# Side-chain swaps in a nanobody against an Aliarcobacter winged helix-turn-helix protein

The target, a winged helix-turn-helix domain-containing protein from Aliarcobacter: MKSKRSKSQKAQIKEWLEDGLEIDFWKAVEYFKCRSLPQRVEELRKEGLKIKTKYEDGTRCATYYLEKEANAK

The starting nanobody: QVQLQQSGGGLVQAGGSLRLSCAASGRTDEIVYTGWFRQAPGKEREFVGGITFRLGLTTYADSVRGRFTISRDDAKATVYLQMNSLKPEDTAVYYCATIVRYSAGRARLVEYIWGQGTQVTVSS

Structure prediction before any mutation:
Amino acid sequence: MKSKRSKSQKAQIKEWLEDGLEIDFWKAVEYFKCRSLPQRVEELRKEGLKIKTKYEDGTRCATYYLEKEANAK
Amino acid sequence: QVQLQQSGGGLVQAGGSLRLSCAASGRTDEIVYTGWFRQAPGKEREFVGGITFRLGLTTYADSVRGRFTISRDDAKATVYLQMNSLKPEDTAVYYCATIVRYSAGRARLVEYIWGQGTQVTVSS
């Protein structure tokens, strides 16, 4: 059964992503005390959030974001 | 642009309380998150707590949970850190940091803005 902290972490990560912010493992741990970011992302994907993954040069750490459609190029 | 002005802080006895303020000016309607951080001499900066602006959700470091509370006064564009039951280990320079998301044409930009820092000293 998921803890109250885990439910709060998911809600905070969802708000973060919906506000157009990106999140990686280090930010999830630092800002939300979430050591299970991939699990929270997968849960949010199952809820219908279109979360994309990218990697920065020189890092193995995934960065997650919500890419919203633009009305123009 | 957003500028931050910190206030509060000072010297207090263990068990005492202080309230820190982080007042934002400028384009404050673009703020999406404010975090509090602290750095003790010779140590790395550490996260204290933060608040999301749309839902008002808070998270705290384990070392301060139950003792520190973050709140907002939207009319003054100010975030507060209420620190109760202070311990000598809480002695540090405290920084607020605000995340701003704004549009530049069709691009969305994210900027981190840091306050100047305020000293908190907790004596035994």

Residues are numbered sequentially along each chain, not by an antibody scheme. The target site is largely helical. It offers nonpolar surface at Trp16, Leu21, Tyr31 and Phe32, acidic groups at Glu15, Glu18, Asp19 and Glu30, and other polar partners such as Gln12 and Lys33.

Each trial swaps one or two binder residues in the best design so far, called the reference. All structures and binding effects here are computed, and only experiments could confirm them.

## Trial 1: glycine 56 to aspartate

Gly56 lies in CDR2, the second binding loop. Its contacts are unknown because the starting design cannot be placed reliably on the target. Swapping it for aspartate gives a predicted loss, so glycine stays. The variant's placement is also uncertain, leaving no contacts to explain the result.

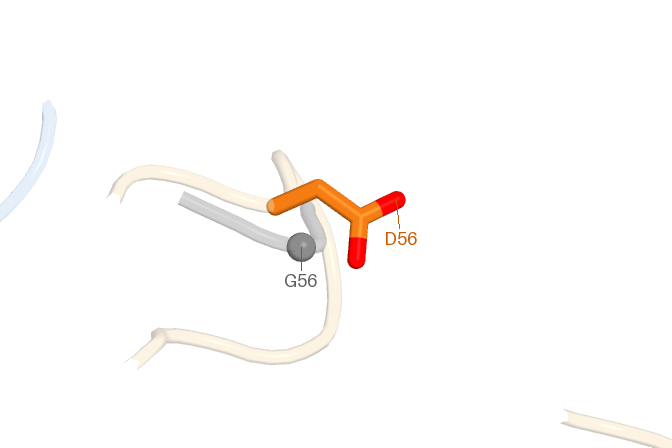
Glycine 56 to aspartate, with old in gray and new in orange; target residues, blue in close-ups, are too distant to appear here. The close-ups each come from a single predicted structure, whose polar contacts are dashed; only those that persist from model to model count as bonds in the text.

## Trial 2: threonine 52 to leucine

Thr52, also in CDR2 and without assignable contacts, becomes the larger, nonpolar leucine. The result is a large predicted gain, and this variant becomes the reference.

The nanobody now has a defined pose, with Leu52 against the target's Gln12, Glu15 and Phe32. Leucine probably anchors the loop by covering the aromatic ring and the carbon stems of the two polar side chains.

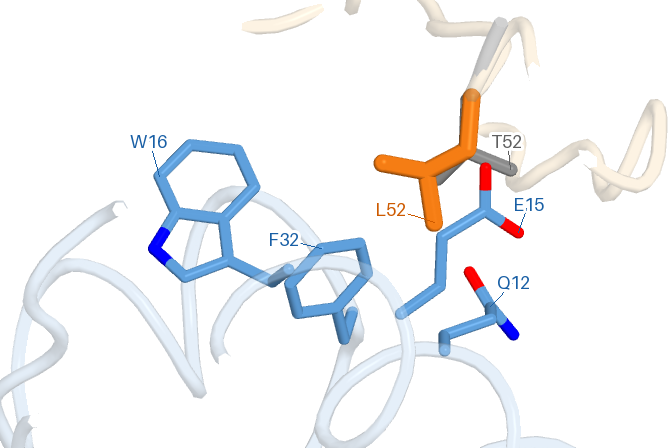
Threonine 52 to leucine, with target Gln12, Glu15, Trp16 and Phe32.

## Trial 3: valine 32 to alanine and tyrosine 112 to glutamate

The binder's Val32, in CDR1, rests on target Asp19, while Tyr112 in CDR3 has no lasting contact. The double swap is far inferior by the score and is dropped.

The pose shifts, and Ala32 only grazes target Asp19 and Leu21. Glu112 hydrogen-bonds to target Tyr31, and binder Phe37 meets target Glu30. These additions may not repay the lost packing, though neither swap can be blamed alone.

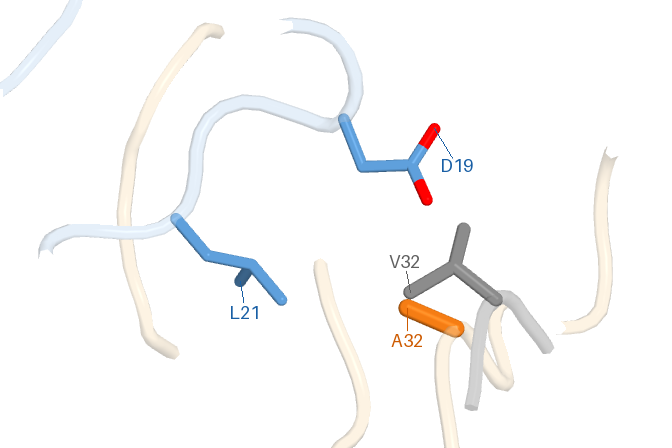
Valine 32 to alanine, with target Asp19 and Leu21.

## Trial 4: threonine 58 to leucine and threonine 59 to tryptophan

In CDR2, Thr58 brushes target Gln12, while Thr59 hydrogen-bonds to that glutamine and lies against target Tyr31 and Phe32. Swapping both makes a far poorer predicted binder, and the reference stands.

No reliable pose remains. Tryptophan may be too bulky for the space Thr59 fills, although the leucine could contribute too.

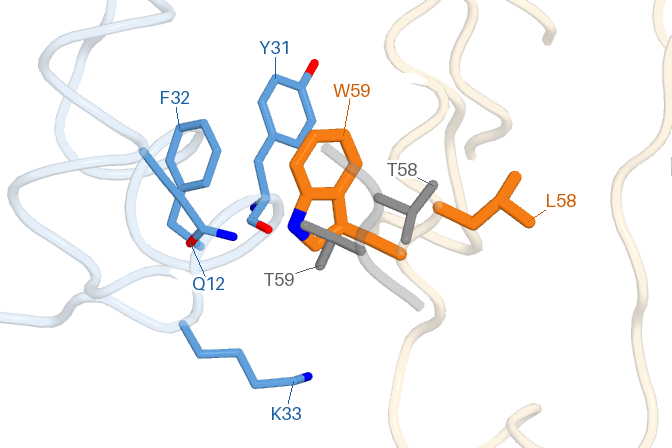
Threonine 58 to leucine and threonine 59 to tryptophan, with target Gln12, Tyr31, Phe32 and Lys33.

## Trial 5: phenylalanine 53 to asparagine and threonine 59 to methionine

Phe53 in CDR2 makes only glancing contact with target Glu15, whereas Thr59 has its hydrogen bond and aromatic neighbours. This pair of swaps brings a large predicted loss and is discarded.

The variant cannot be placed with confidence. Methionine lacks threonine's hydroxyl, a plausible cause, but the effect of Asn53 cannot be separated out.

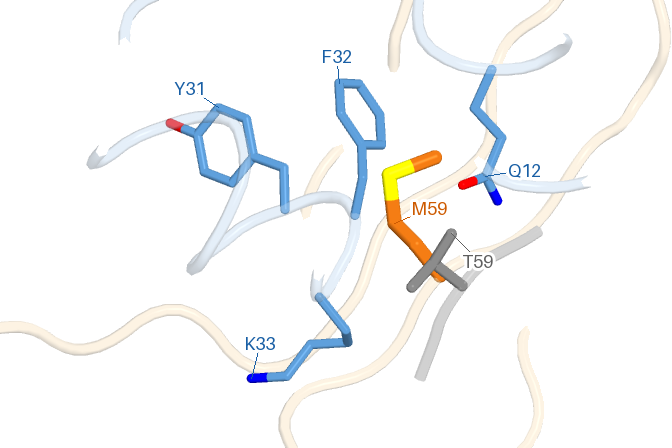
Threonine 59 to methionine, with target Gln12, Tyr31, Phe32 and Lys33.

## Trial 6: threonine 58 to tyrosine

Here Thr58, which just reaches target Gln12, changes alone. Tyrosine is far inferior by the score, so threonine remains.

The pose becomes uncertain, which the loss of so faint a contact hardly explains. The large ring may crowd the interface or disturb CDR2.

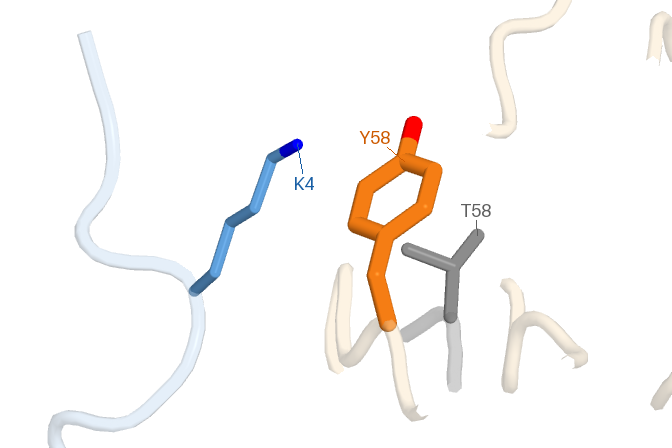
Threonine 58 to tyrosine, with target Lys4.

## Trial 7: isoleucine 99 to aspartate and arginine 101 to leucine

In CDR3, Ile99 sits against target Trp16 and Leu21. Arg101 lies along target Asp19 and hydrogen-bonds to its backbone. Together the swaps cause a large predicted loss, and neither is kept.

No dependable pose emerges. Placing a charge against nonpolar surface and removing a basic group beside an acid could each be costly.

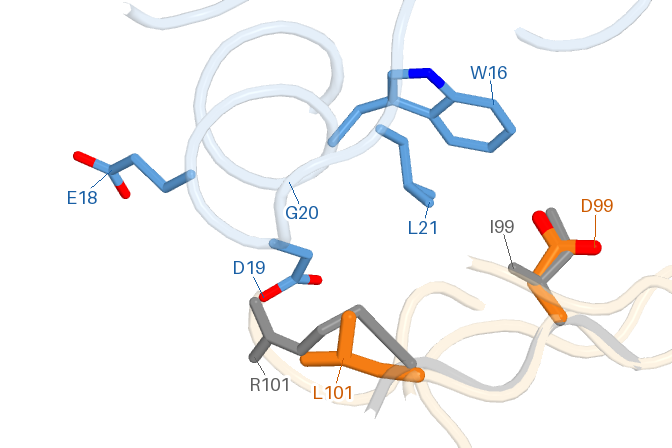
Isoleucine 99 to aspartate and arginine 101 to leucine, overlaid on the reference pose with target Trp16, Glu18, Asp19 and Leu21.

## Trial 8: leucine 57 to serine and serine 103 to tyrosine

Leu57 in CDR2 leans on target Ala11 and Gln12, and Ser103 in CDR3 has no consistent partner. The variant is a better predicted binder, and both swaps enter the reference.

Ser57 only skims Gln12, and Tyr103 still lacks a steady contact. Elsewhere, binder Arg54 gains a hydrogen bond to the backbone of target Glu15, binder Leu55 meets Ala11, and binder Arg101 forms a salt bridge with target Asp19. A smaller residue at 57 may let the loops settle differently, but the credit belongs to the pair.

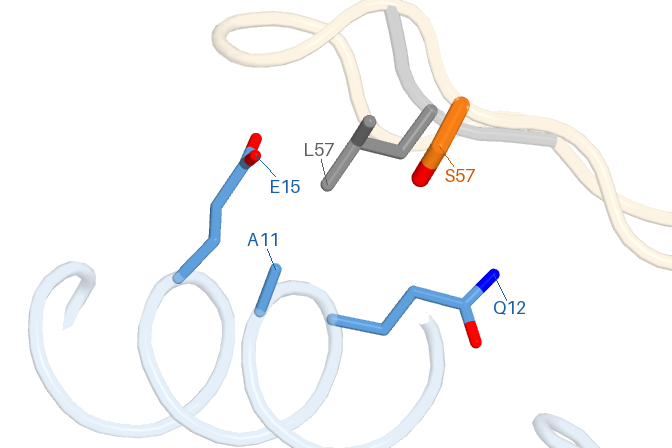
Leucine 57 to serine, with target Ala11, Gln12 and Glu15.

## Trial 9: tyrosine 33 to isoleucine

The binder's Tyr33, in CDR1, presses against target Trp16. With isoleucine there, the design is a far poorer predicted binder, and tyrosine is retained.

The nanobody loses its defined placement. A shorter, branched side chain probably cannot reproduce the broad contact between two aromatic rings.

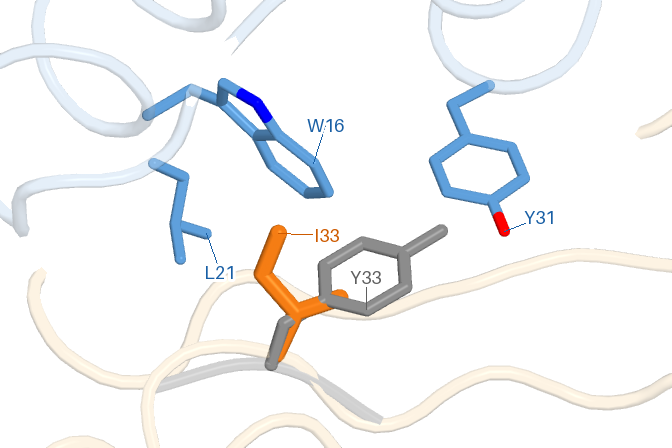
Tyrosine 33 to isoleucine, overlaid on the reference pose with target Trp16, Leu21 and Tyr31.

## Trial 10: glutamate 30 to aspartate

The binder's Glu30, in CDR1, makes no persistent contact with the target. The aspartate variant is about level by the score, and the reference is unchanged. Asp30 finds no steady partner either, so shortening the side chain while keeping its charge probably alters little.

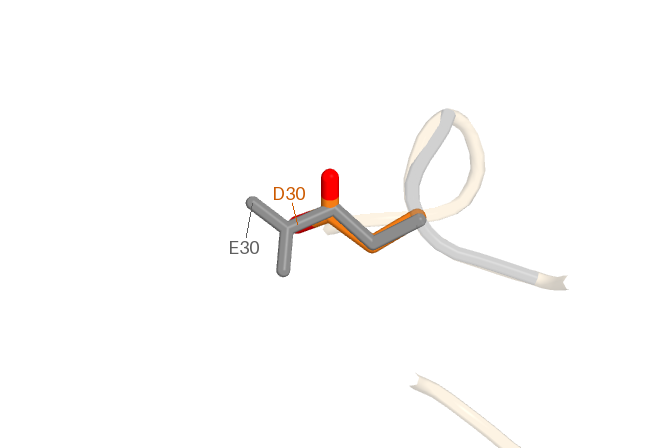
Glutamate 30 to aspartate, with no target residue near enough to draw.

## Trial 11: threonine 59 to valine

Thr59 hydrogen-bonds to target Gln12 and now nestles against target Tyr31, Phe32 and Lys33. Valine keeps its shape but replaces the hydroxyl with a methyl group. The predicted loss is large, and threonine stays.

Val59 retains only the Phe32 contact. Binder residues 32 and 101 gain packing against target Leu21, as does Leu52 against target Trp16, but the contacts gained in trial 8 disappear. Because size hardly changes, this swap suggests that the hydroxyl helps align the wider interface.

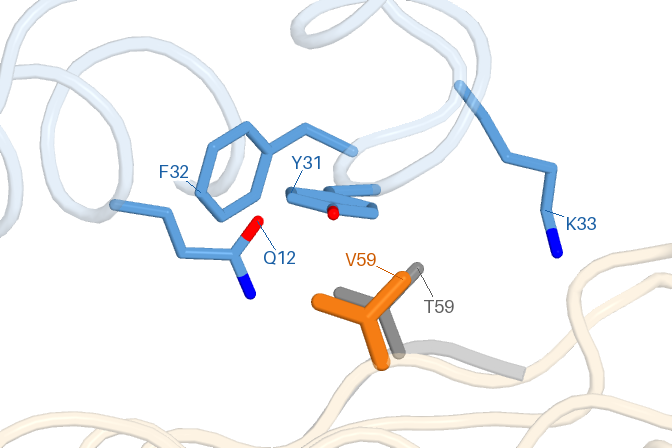
Threonine 59 to valine, with target Gln12, Tyr31, Phe32 and Lys33.

## Trial 12: tyrosine 33 to aspartate and isoleucine 99 to tyrosine

Binder Tyr33 and Ile99 both cover target Trp16, and Ile99 also meets target Leu21. Changing both yields a design far inferior by the score, which is set aside.

Its pose is unresolved. Aspartate probably suits the tryptophan poorly, and tyrosine may be too large at 99, but their separate effects are unknown.

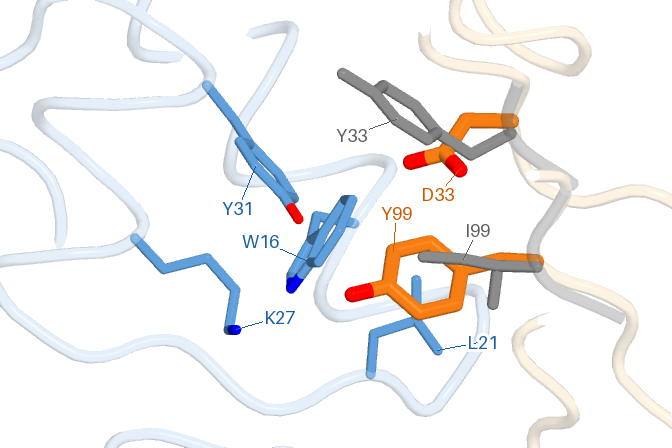
Tyrosine 33 to aspartate and isoleucine 99 to tyrosine, overlaid on the reference pose with target Trp16, Leu21, Lys27 and Tyr31.

## Trial 13: leucine 55 to serine and valine 110 to isoleucine

Leu55 in CDR2 rests on target Ala11, and its backbone hydrogen-bonds to target Glu15. Val110 in CDR3 contacts target Leu21. The swaps give a predicted gain, and both are carried forward.

Ser55 gives up Ala11 but keeps the backbone bond and adds a side-chain hydrogen bond to Glu15. Ile110 stays against Leu21. The gain could come from pairing a hydroxyl with a carboxylate, from fuller nonpolar packing, or from both.

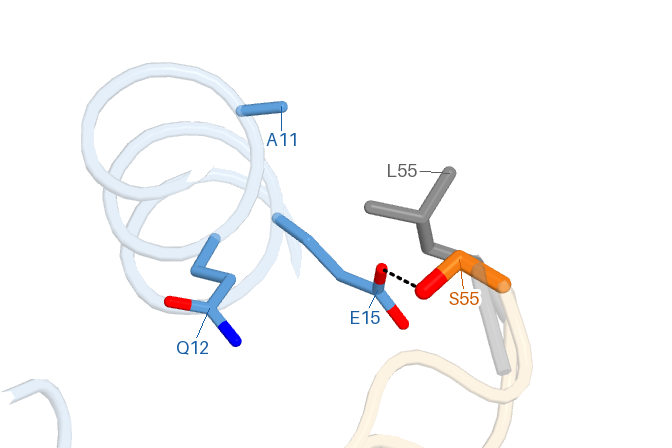
Leucine 55 to serine, with target Ala11, Gln12 and Glu15.

## Trial 14: threonine 58 to glutamate

Thr58, still in marginal contact with target Gln12, becomes an acid. Predicted binding is essentially unchanged, so the reference keeps threonine.

Glu58 touches Gln12 just as lightly. Its flexible, polar chain may turn toward solvent in a way that tyrosine's rigid ring cannot.

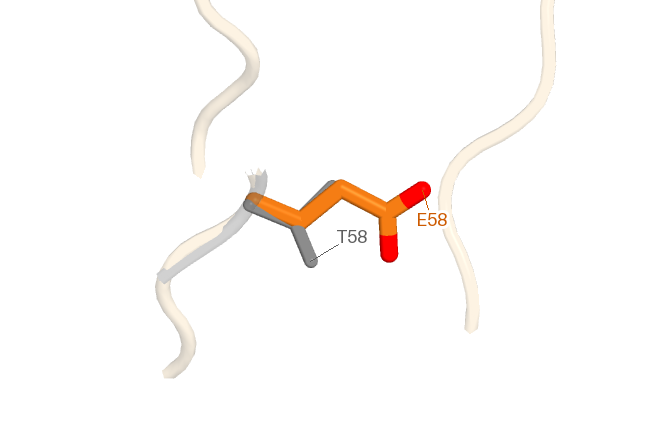
Threonine 58 to glutamate, with no target residue close enough to show.

## Trial 15: serine 57 to tyrosine

In the current reference, Ser57 hydrogen-bonds to target Gln12. Tyrosine here makes a poorer predicted binder and is not adopted.

Tyr57 lies against target Ala11 and Gln12, much as leucine does in earlier designs, and the hydrogen bond is gone. A small polar group seems to suit this spot better than added bulk.

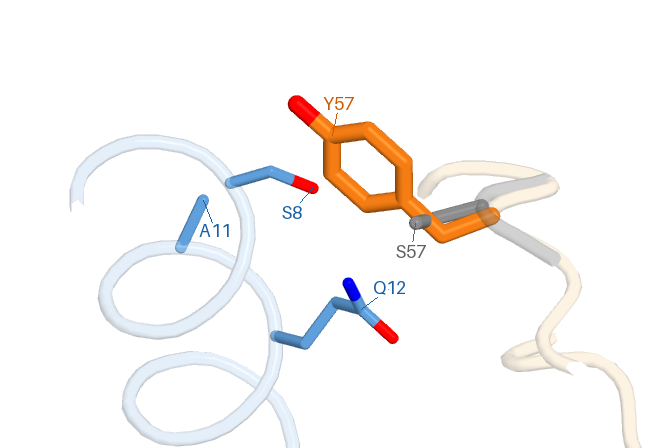
Serine 57 to tyrosine, with target Ser8, Ala11 and Gln12.

## Trial 16: serine 57 to asparagine and arginine 101 to lysine

Ser57 hydrogen-bonds to target Gln12, and Arg101 to the backbone of target Asp19. With both conservative swaps, the design is inferior by the score, and the reference holds.

Asn57 contacts Gln12 without a hydrogen bond, while Lys101 trades the backbone bond for a salt bridge with Asp19. Either lost bond might account for the result, since similar chemistry does not guarantee the same geometry.

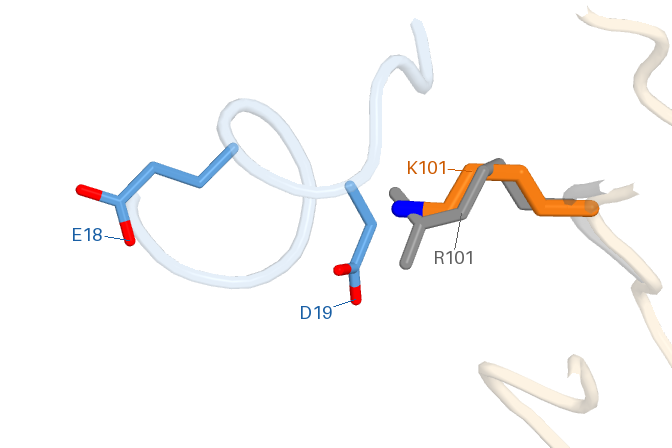
Arginine 101 to lysine, with target Glu18 and Asp19.

## The resulting design

The best design overall: QVQLQQSGGGLVQAGGSLRLSCAASGRTDEIVYTGWFRQAPGKEREFVGGILFRSGSTTYADSVRGRFTISRDDAKATVYLQMNSLKPEDTAVYYCATIVRYYAGRARLIEYIWGQGTQVTVSS

It carries threonine 52 to leucine, leucine 55 to serine, leucine 57 to serine, serine 103 to tyrosine and valine 110 to isoleucine. It is a far better predicted binder than the start, with a confidently modelled interface.

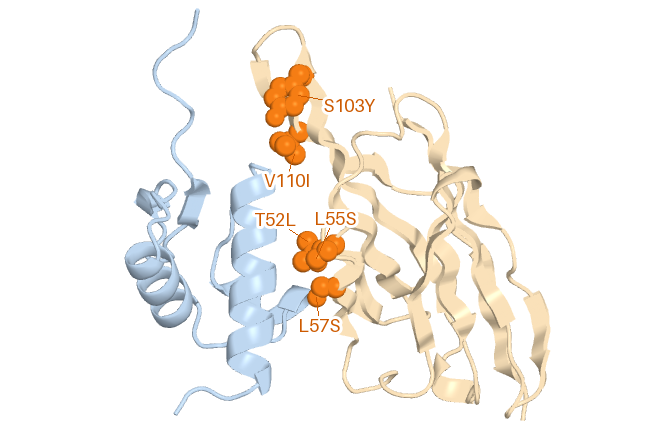
The final complex, with the target pale blue, the binder pale orange and the changed side chains as orange spheres.

## What this target wants from a binder

The predictions favor a CDR2 that combines a nonpolar anchor with small hydroxyl-bearing residues. Leucine at 52, the only gain traced to a single swap, covers target Gln12, Glu15 and Phe32. Threonine at 59 and serine at 57 hydrogen-bond to Gln12, and serine at 55 to Glu15, although each serine enters alongside another swap.

Over target Trp16 and Leu21, the models favor an aromatic residue at binder position 33 and branched nonpolar residues at 99 and 110. Arginines suit the acidic stretch: binder Arg101 bonds to the backbone of target Asp19, and the untested Arg54 forms salt bridges with target Glu18 and Asp19. The framework, also untested, contributes Phe37 and Phe47 against target Tyr31, and Asp62 paired with target Lys33.

The predictions argue against removing the hydroxyl at binder position 59, replacing the ring at 33, or putting tyrosine at 57 or 58. Paired swaps also caution against aspartate facing target Trp16.